An aspartate flanked by leucines on a helical surface is the most distinctive feature of this site, because a binder has to satisfy its charge and cover the greasy side chains around it. The target is the plasmid stabilisation system protein from Methylomusa anaerophila, and the binder is an antibody Fv made of VH and VL. Every structure described here, and the direction of every change in binding, is a computed prediction that no experiment has confirmed.

Target sequence: MVRYKLLIRKGALRQLESIVDYIAQDRPQVAQLQADKILDTIQLLDEFPFMGPITRDPKLAKKNYRVLPVEEYLVLYLINEDEDTVIVERILSAKQYSYYL

Starting binder: VH: EVQLQESGPSLVKPSQTLSLTCSVTGDSIIGVFWSWIRKFPGNKLEYMGYIFSKRNIHYHPSLKSRISITRDTSKNQHYLQLSSVTTEDTATYYCANDSYGYWGEGTLVTVSA VL: DIVLTQSPATLSVTPGDSVSLSCRASQSVDIFLHWYQQKSHESPRLLIKYATTLQSGIPSRFSGSGSGTDFTLSINSVETEDFGMYFCQQSNSNVWTFGGGTKLEIK

Predicted complex (target, then binder):
């Protein structure tokens, strides 16, 4: 089995940081749990890079963007098969971006 | 592939400030909870505090008046400062990644006149 | 502080035995209880997080159960590489604490 390298863009990490910081204002342990769920789900992409479907957004679908839901959030990513690399581009609110699903 | 390395002095005098650096290689420190943990003689473990971001830092209440945990994302490092140390602060100090549960090798710090 | 009491302090077993290690919290920690292993001359590693979730790369012979105040780490068919110290740790409050540990040793 080919294990893919995972690359998380700094922009995506800053989006995760903002999400977690917002939750942590009231419930720090819930914020940590949410961060871990998102990161653990991203980690699965090293074995299962195609598990997220192509996004339903037509513009991003043409560029082969994939979307992976994690509870109230979405992981938007690309696969570079020539380099065996998954690139996580964004981590977004599922409520605000539900049309990607 | 992620590696954590603690660095700093091995001997500190009472009343001084203990300063330690955790250097992280192989991944970014952004988006992960990072903690400082110490192991006392007798194998007792104490979480000293953790940092996620500049807005999300928490300390053990017994240390709150003399501890500071900070980070520098451009250097991919986080830092511990513990002021006004006594011999009771002698311990092995670890930094740790709380999301994946990786710890550094630890560094023994002795507080002695 | 939330006190975590681990029992037994030492557990002597033969490889192939199945064992259970106990962690009891002085007040509810909900699911925010994690298990670490530390072998001699090694850094601790995470086995189980959030009471029951097996960490990636950890053998399936390890499992966790419990919630609230009573937690168990189970090892089915202990292997020789499993001997060492086991710690529980809670993250239910801003004051994270460890248990005193259980030493798993060869009989």
């Amino acid at each position: 089995m080919v294990r893919y390298k995972l690359l998380i863009r700094k922009g995506a990490l800053r989006q995760l940081e903002s999400i977690v910081d917002y939750i942590a204002q009231d419930r720090p342990q819930v914020a940590q749990l949410q961060a871990d769920k998102i990161l653990d789900t991203i980690q699965l992409l090293d074995e299962f890079p195609f598990m997220g479907p192509i996004t339903r957004d037509p513009k991003l679908a043409k560029k082969n963007y994939r979307v992976l839901p994690v509870e109230e959030y979405l992981v938007l990513y690309l696969i570079n098969e020539d380099e065996d690399t998954v690139i996580v581009e964004r981590i977004l609110s599922a409520k605000q971006y539900s049309y990607y699903l | 592939e992620v590696q954590l390395q603690e660095s700093g002095p091995s001997l500190v005098k009472p009343s001084q400030t203990l300063s330690l650096t955790c250097s992280v290689t192989g991944d970014s420190i952004i988006g992960v909870f990072w903690s400082w943990i110490r192991k006392f003689p007798g194998n007792k473990l104490e979480y000293m505090g953790y940092i996620f971001s500049k807005r999300n830092i928490h300390y053990h209440p017994s240390l709150k008046s003399r501890i500071s945990i900070t980070r520098d994302t451009s250097k991919n490092q986080h830092y511990l400062q513990l002021s006004s140390v006594t011999t009771e602060d002698t311990a092995t100090y670890y930094c740790a990644n709380d999301s994946y549960g990786y710890w550094g090798e630890g560094t023994l710090v002795t507080v002695s006149a | 502080d939330i006190v975590l009491t681990q029992s037994p302090a030492t557990l002597s077993v033969t490889p192939g035995d199945s064992v259970s290690l106990s962690c009891r919290a002085s007040q509810s920690v909900d699911i925010f209880l994690h298990w670490y292993q530390q072998k001699s001359h090694e850094s601790p590693r995470l086995l189980i997080k959030y009471a029951t979730t097996l960490q990636s790369g950890i053998p399936s012979r390890f499992s966790g159960s419990g919630s609230g105040t009573d937690f168990t780490l189970s090892i089915n068919s202990v292997e020789t590489e499993d001997f060492g110290m086991y710690f529980c740790q809670q993250s239910n409050s801003n004051v994270w604490t460890f248990g005193g540990g259980t030493k798993l040793e060869i009989k």

Residues are numbered sequentially along each chain. The aspartate is D36, with L33, L39 and a second acid, D40, close by in sequence. In the starting model, VH S99 hydrogen-bonds to D36, while VL Y50 both hydrogen-bonds to it and rests against it and L33. VL K49 forms a salt bridge with D40. Further along the helical surface, VH I30, F33, F52, S53 and R71 cover a stretch from K10 to D21 and reach Q32.

The first substitution is V32->I in CDR-H1 of VH. V32 only grazes target L39. The V32->I variant is predicted to keep its affinity, so the starting design stays the reference. I32 grazes L39 just as V32 does, and the extra carbon probably adds too little contact to matter.

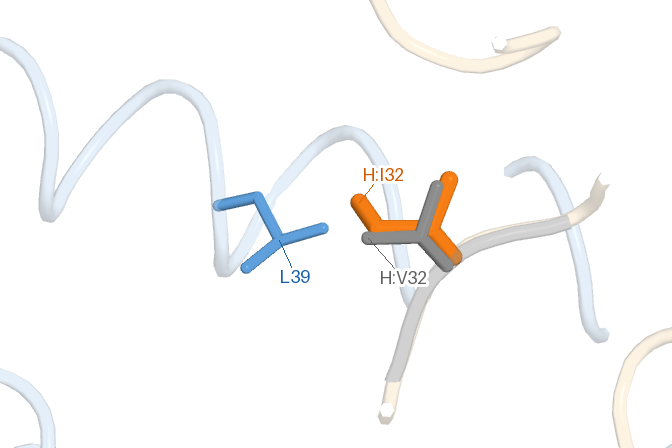
In this close-up of VH V32->I, the old side chain is gray, the new one orange and target residue L39 blue. The close-ups each come from a single predicted structure, whose polar contacts are dashed; the discussion ignores those that don't recur across predictions.

The next substitution is K54->E in CDR-H2 of VH, which swaps a positive charge for a negative one. K54 has no lasting contact with the target. What the K54->E variant does to predicted binding, relative to the best design so far, is improve it, and E54 is carried forward. E54 makes no lasting contact either. The one new interaction is away from the substitution, where the VL Y50 side chain hydrogen-bonds to the backbone of target L33. The contacts do not explain the gain.

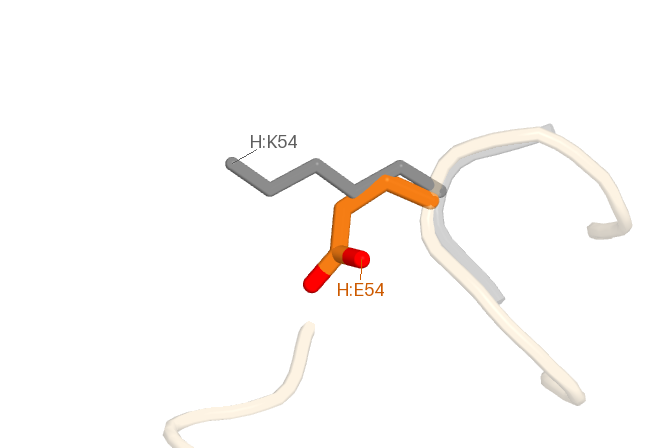
Close-up of VH K54->E, with no target residue near enough to be drawn.

In VL, the framework substitution K49->E also reverses a charge. K49 forms a salt bridge with target D40. K49->E: predicted binding deteriorates sharply versus the best design so far, and the substitution is dropped. The model no longer places E49 with any confidence. The likely reason is charge, since a glutamate here would face the acids D36 and D40 instead of pairing with one.

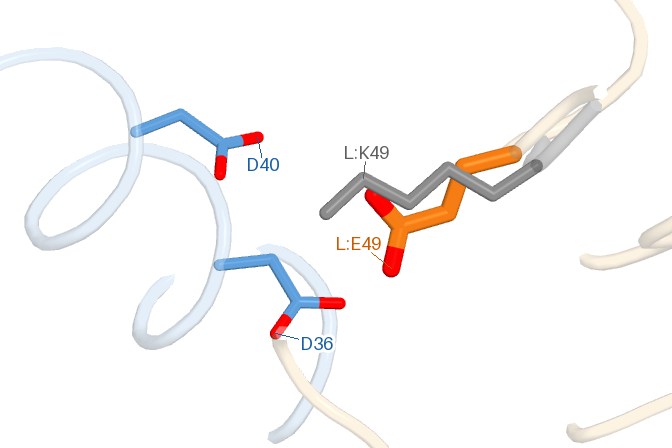
Close-up of VL K49->E beside target residues D36 and D40.

Y50->S, in CDR-H2 of VH, replaces a large aromatic side chain with a small polar one. Y50 lightly touches target P28. The model suggests that Y50->S leaves affinity for the target lower than before, so Y50 is kept. S50 has no lasting contact. Nearby, VH N56 gains a hydrogen bond to D21 and VH H58 comes to rest on P28, but VL Y50 loses its bond to the L33 backbone and VL W96 loses its contact with Q32. The smaller side chain may support the surrounding contacts less well, though the direct loss at P28 is minor.

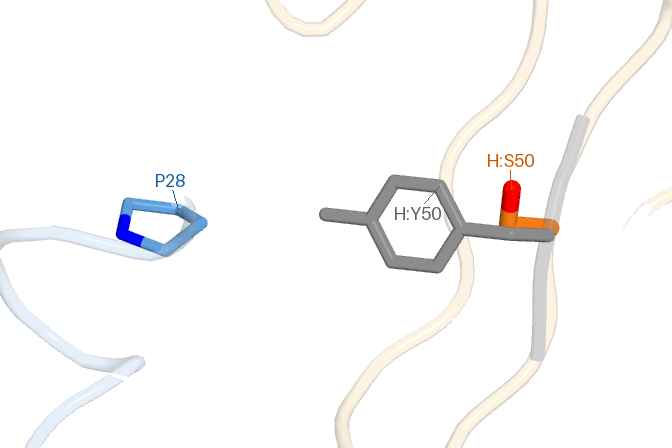
Close-up of VH Y50->S beside target residue P28.

I30->L, in CDR-H1 of VH, exchanges one greasy side chain for another of the same size. I30 lies against target L13 and R14. The I30->L variant is predicted to keep its affinity, and I30 stays for now. L30 reaches K10 and E17 as well as L13 and R14, and the backbone of VH G31 gains a hydrogen bond to E17. In exchange, VH S53 loses its contact with E17 and VL K49 its salt bridge with D40. These gains and losses may roughly cancel.

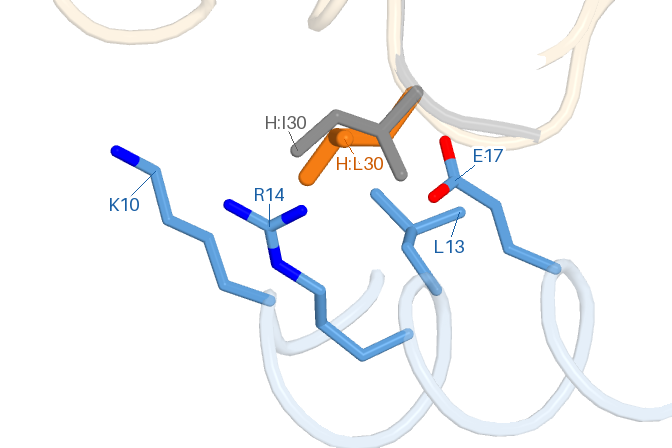
Close-up of VH I30->L beside target residues K10, L13, R14 and E17.

F52->G, in CDR-H2 of VH, removes an entire aromatic side chain. F52 covers target E17, V20 and D21. What the F52->G variant does to predicted binding, relative to the best design so far, is essentially nothing, and F52 is retained. G52 only skims E17, and VH S53 also loses its contact there. Meanwhile VH V32 moves onto L16 and V20, which may make up for the lost greasy contact.

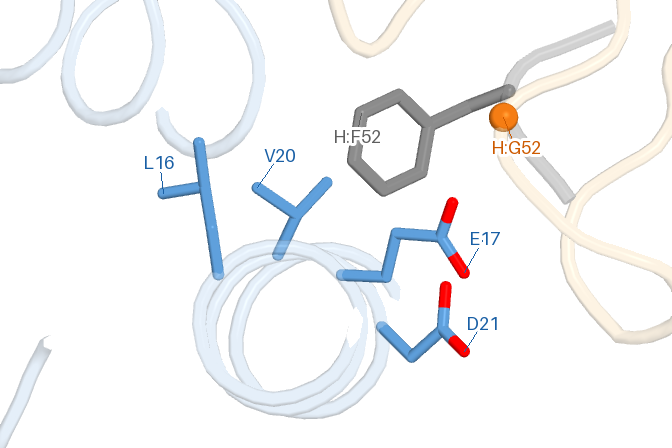
Close-up of VH F52->G beside target residues L16, E17, V20 and D21.

Y50->L, in CDR-L2 of VL, keeps a greasy side chain but removes the ring and its hydroxyl. Y50 rests against target L33 and D36, and hydrogen-bonds to D36 and to the backbone of L33. Y50->L: predicted binding deteriorates severely versus the best design so far, and Y50 remains. L50 has no reliable placement in the model. Leucine can still offer greasy contact, but its side chain cannot hydrogen-bond to D36, which is a plausible reason for the loss.

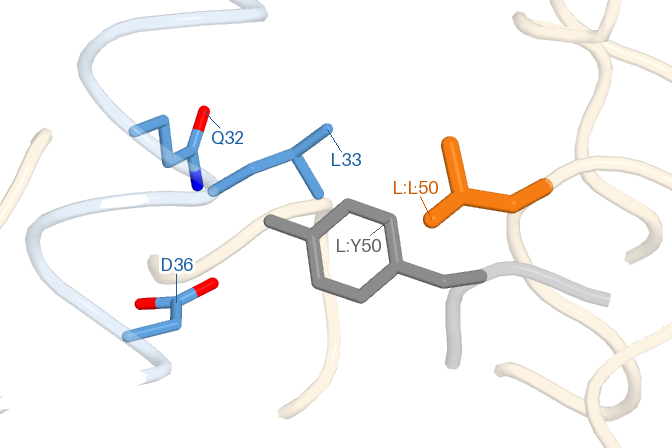
Close-up of VL Y50->L beside target residues Q32, L33 and D36.

Y50->D puts an acid at the same VL position, where Y50 still makes those contacts with L33 and D36. The model suggests that Y50->D leaves affinity for the target far lower than before, and the tyrosine stays. D50 cannot be placed with confidence either. Here the side chain is polar, but it is small, not aromatic and probably repelled by the like charge of D36.

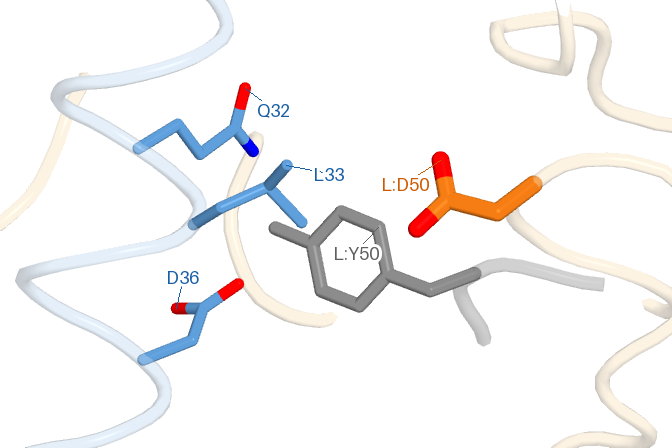
Close-up of VL Y50->D beside target residues Q32, L33 and D36.

F33->Y, in CDR-H1 of VH, adds a hydroxyl to an aromatic ring. F33 sits against target V20 and Q32. The F33->Y variant is predicted to gain affinity, and Y33 is carried forward together with E54. Y33 keeps both contacts, and VH R55 now lies against D21. The added hydroxyl may suit this partly polar surface, although the model shows no lasting hydrogen bond from it.

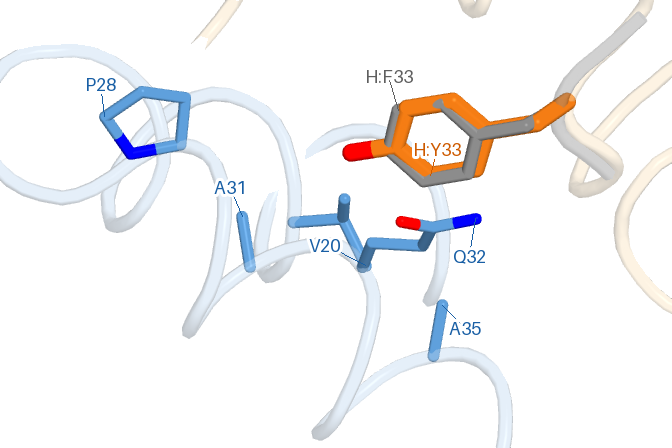
Close-up of VH F33->Y beside target residues V20, P28, A31, Q32 and A35.

S53->A, in CDR-H2 of VH, removes only a hydroxyl. S53 hydrogen-bonds to target D21. What the S53->A variant does to predicted binding, relative to the best design so far, is reduce it greatly, so S53 stays. A53 merely skims E17 and D21, and R55 loses its contact with D21, while the G31 backbone gains a hydrogen bond to E17. The likely reason is that alanine cannot replace the serine's hydrogen bond to the acid.

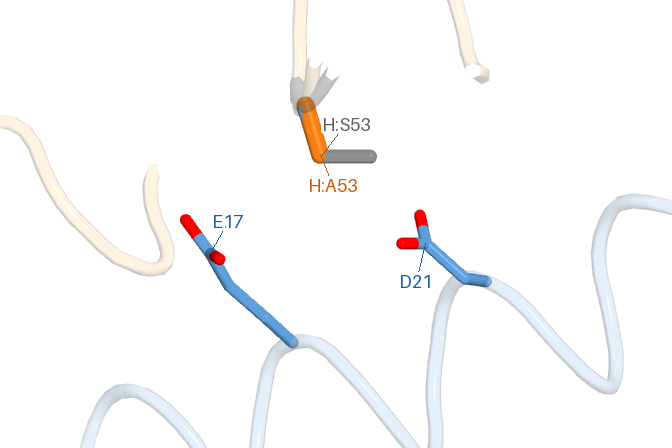
Close-up of VH S53->A beside target residues E17 and D21.

Y33->H returns to CDR-H1 of VH, replacing the newly adopted tyrosine with a smaller, more polar ring. Y33 sits against target V20 and Q32. Y33->H: predicted binding deteriorates versus the best design so far, and Y33 is kept. H33 holds on to Q32 but loses V20, probably because it offers less greasy surface.

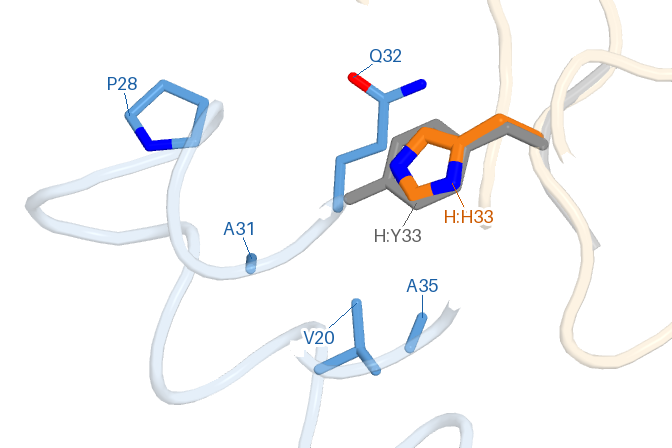
Close-up of VH Y33->H beside target residues V20, P28, A31, Q32 and A35.

V32->S places a small polar side chain where VH V32 grazes target L39. The model suggests that V32->S leaves affinity for the target where it was, and V32 is retained. S32 grazes L39 in the same way. With so slight a contact at stake, the change in polarity probably counts for little.

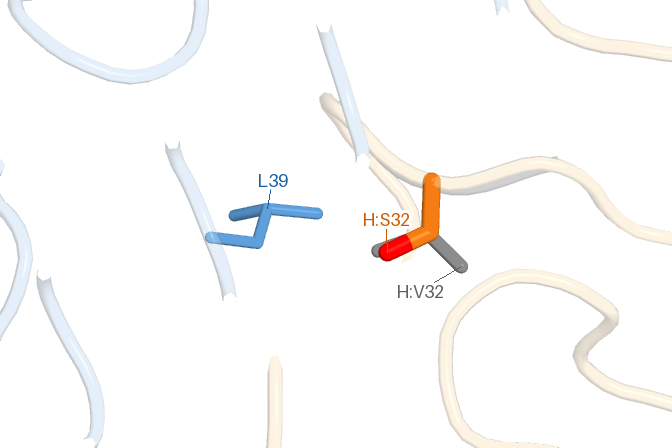
Close-up of VH V32->S beside target residue L39.

Y50->Q, in CDR-L2 of VL, replaces the tyrosine with an uncharged side chain that can still hydrogen-bond. Y50 contacts target L33 and D36 as before, with hydrogen bonds to D36 and to the L33 backbone. The Y50->Q variant is predicted to lose much of its affinity, and Y50 stays. Q50 only skims L33 and has no lasting contact with D36. Hydrogen-bonding ability without the aromatic ring does not appear to be enough.

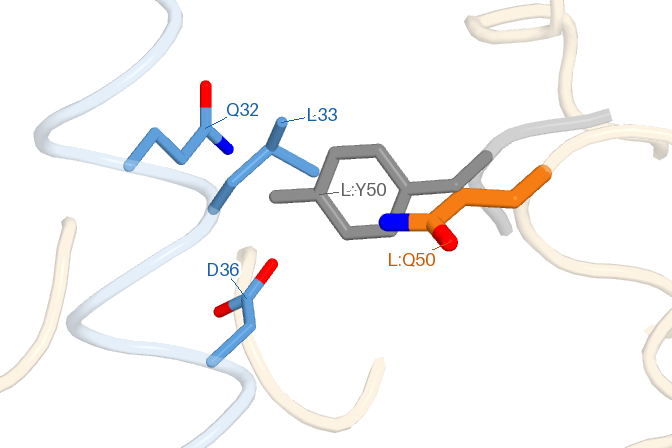
Close-up of VL Y50->Q beside target residues Q32, L33 and D36.

The next variant combines three VH substitutions: I30->L in CDR-H1, and S99->K and Y100->N in CDR-H3. I30 lies against target K10, L13 and E17, S99 hydrogen-bonds to D36, and Y100 grazes L39 and Q43. What this triple variant does to predicted binding, relative to the best design so far, is improve it, and all three substitutions are carried forward. L30 lies against K10 and L13, and the G31 backbone hydrogen-bonds to E17. K99 rests against D36 and L39 and forms a salt bridge with D40, while N100 has no lasting contact. The VL Y50 bond to the L33 backbone is lost. The new lysine-acid pairing is a plausible source of the gain, but S99->K and Y100->N are never tested apart, so the credit stays shared.

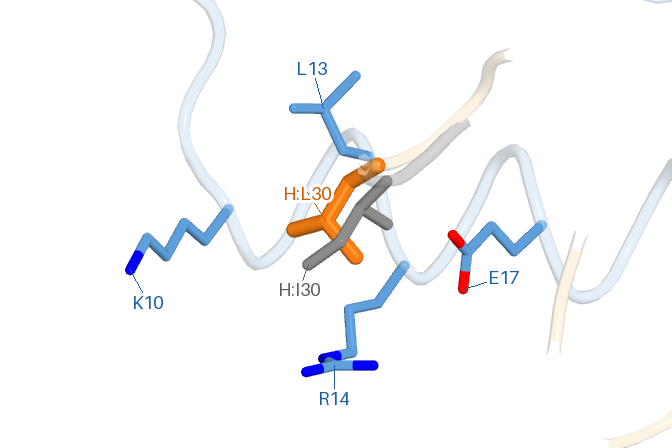
Close-up of VH I30->L, part of the triple variant, beside target residues K10, L13, R14 and E17.

Another VH triple follows: Y33->N, S53->L and K99->F. Y33 sits against target V20 and Q32, S53 hydrogen-bonds to D21, and K99 covers D36 and L39 while pairing with D40. Y33->N with S53->L and K99->F: predicted binding deteriorates drastically versus the best design so far, and none of the three is kept. N33 only skims Q32, L53 lies against L13 and E17, and F99 still covers D36 and L39 but has no charge to pair with D40. The whole pose shifts, and L30 loses K10 and L13. Losing both polar partners of the acids may contribute, but the share of each substitution is unknown.

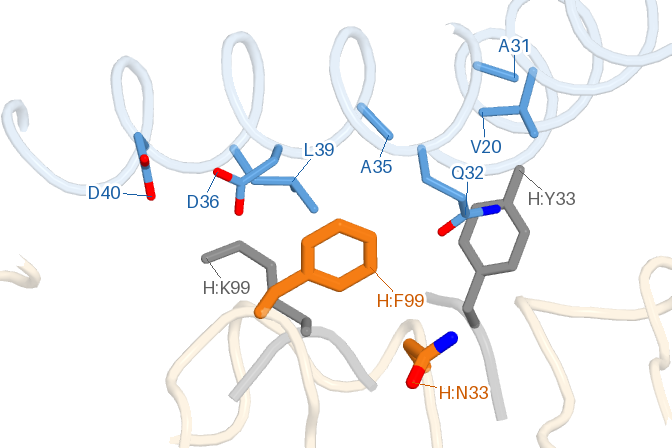
Close-up of VH K99->F and Y33->N beside target residues V20, A31, Q32, A35, D36, L39 and D40.

The best design overall therefore carries five VH substitutions, I30->L, F33->Y, K54->E, S99->K and Y100->N, with VL unchanged. It is predicted to bind far better than the starting design.

Final binder: VH: EVQLQESGPSLVKPSQTLSLTCSVTGDSILGVYWSWIRKFPGNKLEYMGYIFSERNIHYHPSLKSRISITRDTSKNQHYLQLSSVTTEDTATYYCANDKNGYWGEGTLVTVSA VL: DIVLTQSPATLSVTPGDSVSLSCRASQSVDIFLHWYQQKSHESPRLLIKYATTLQSGIPSRFSGSGSGTDFTLSINSVETEDFGMYFCQQSNSNVWTFGGGTKLEIK

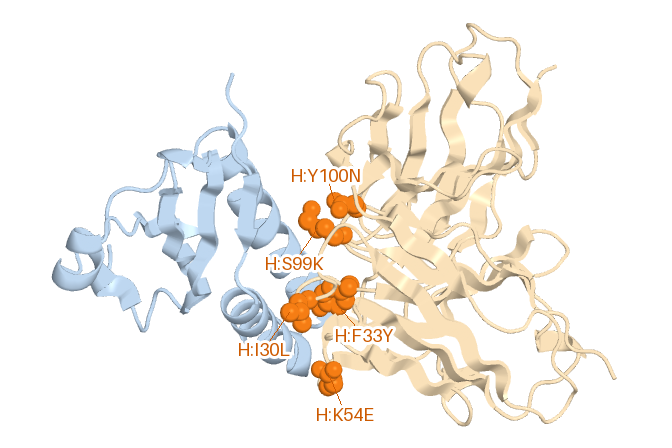
The whole final complex, with the target pale blue, the binder pale orange and the side chains that differ from the start shown as orange spheres.

What the predictions favor for this target is a binder that answers its acids with positive charge or hydrogen bonds and covers the greasy surface between them. VL Y50 is the clearest requirement: leucine, aspartate and glutamine all fail badly in the model, which points to a need for both an aromatic ring and a hydrogen bond at D36. VL K49 should not become acidic beside D36 and D40, although its salt bridge with D40 can vanish from the model without a predicted cost. VH S53 should keep its hydroxyl for D21. VH position 33 favors tyrosine over phenylalanine, and histidine is worse than tyrosine.

A lysine at VH 99 looks suited to D36, L39 and D40, but it has only been tested alongside other substitutions. VH 30 accepts isoleucine or leucine against K10 and L13. VH 32 tolerates valine, isoleucine or serine, and even F52 could be removed without a predicted loss in the one background tried. VH Y50 is better left as it is than cut down to serine, and glutamate at VH 54 is favored for reasons the contacts do not show. The main things to avoid are acids facing D36 and D40, and the loss of polar groups that reach D21 and D36.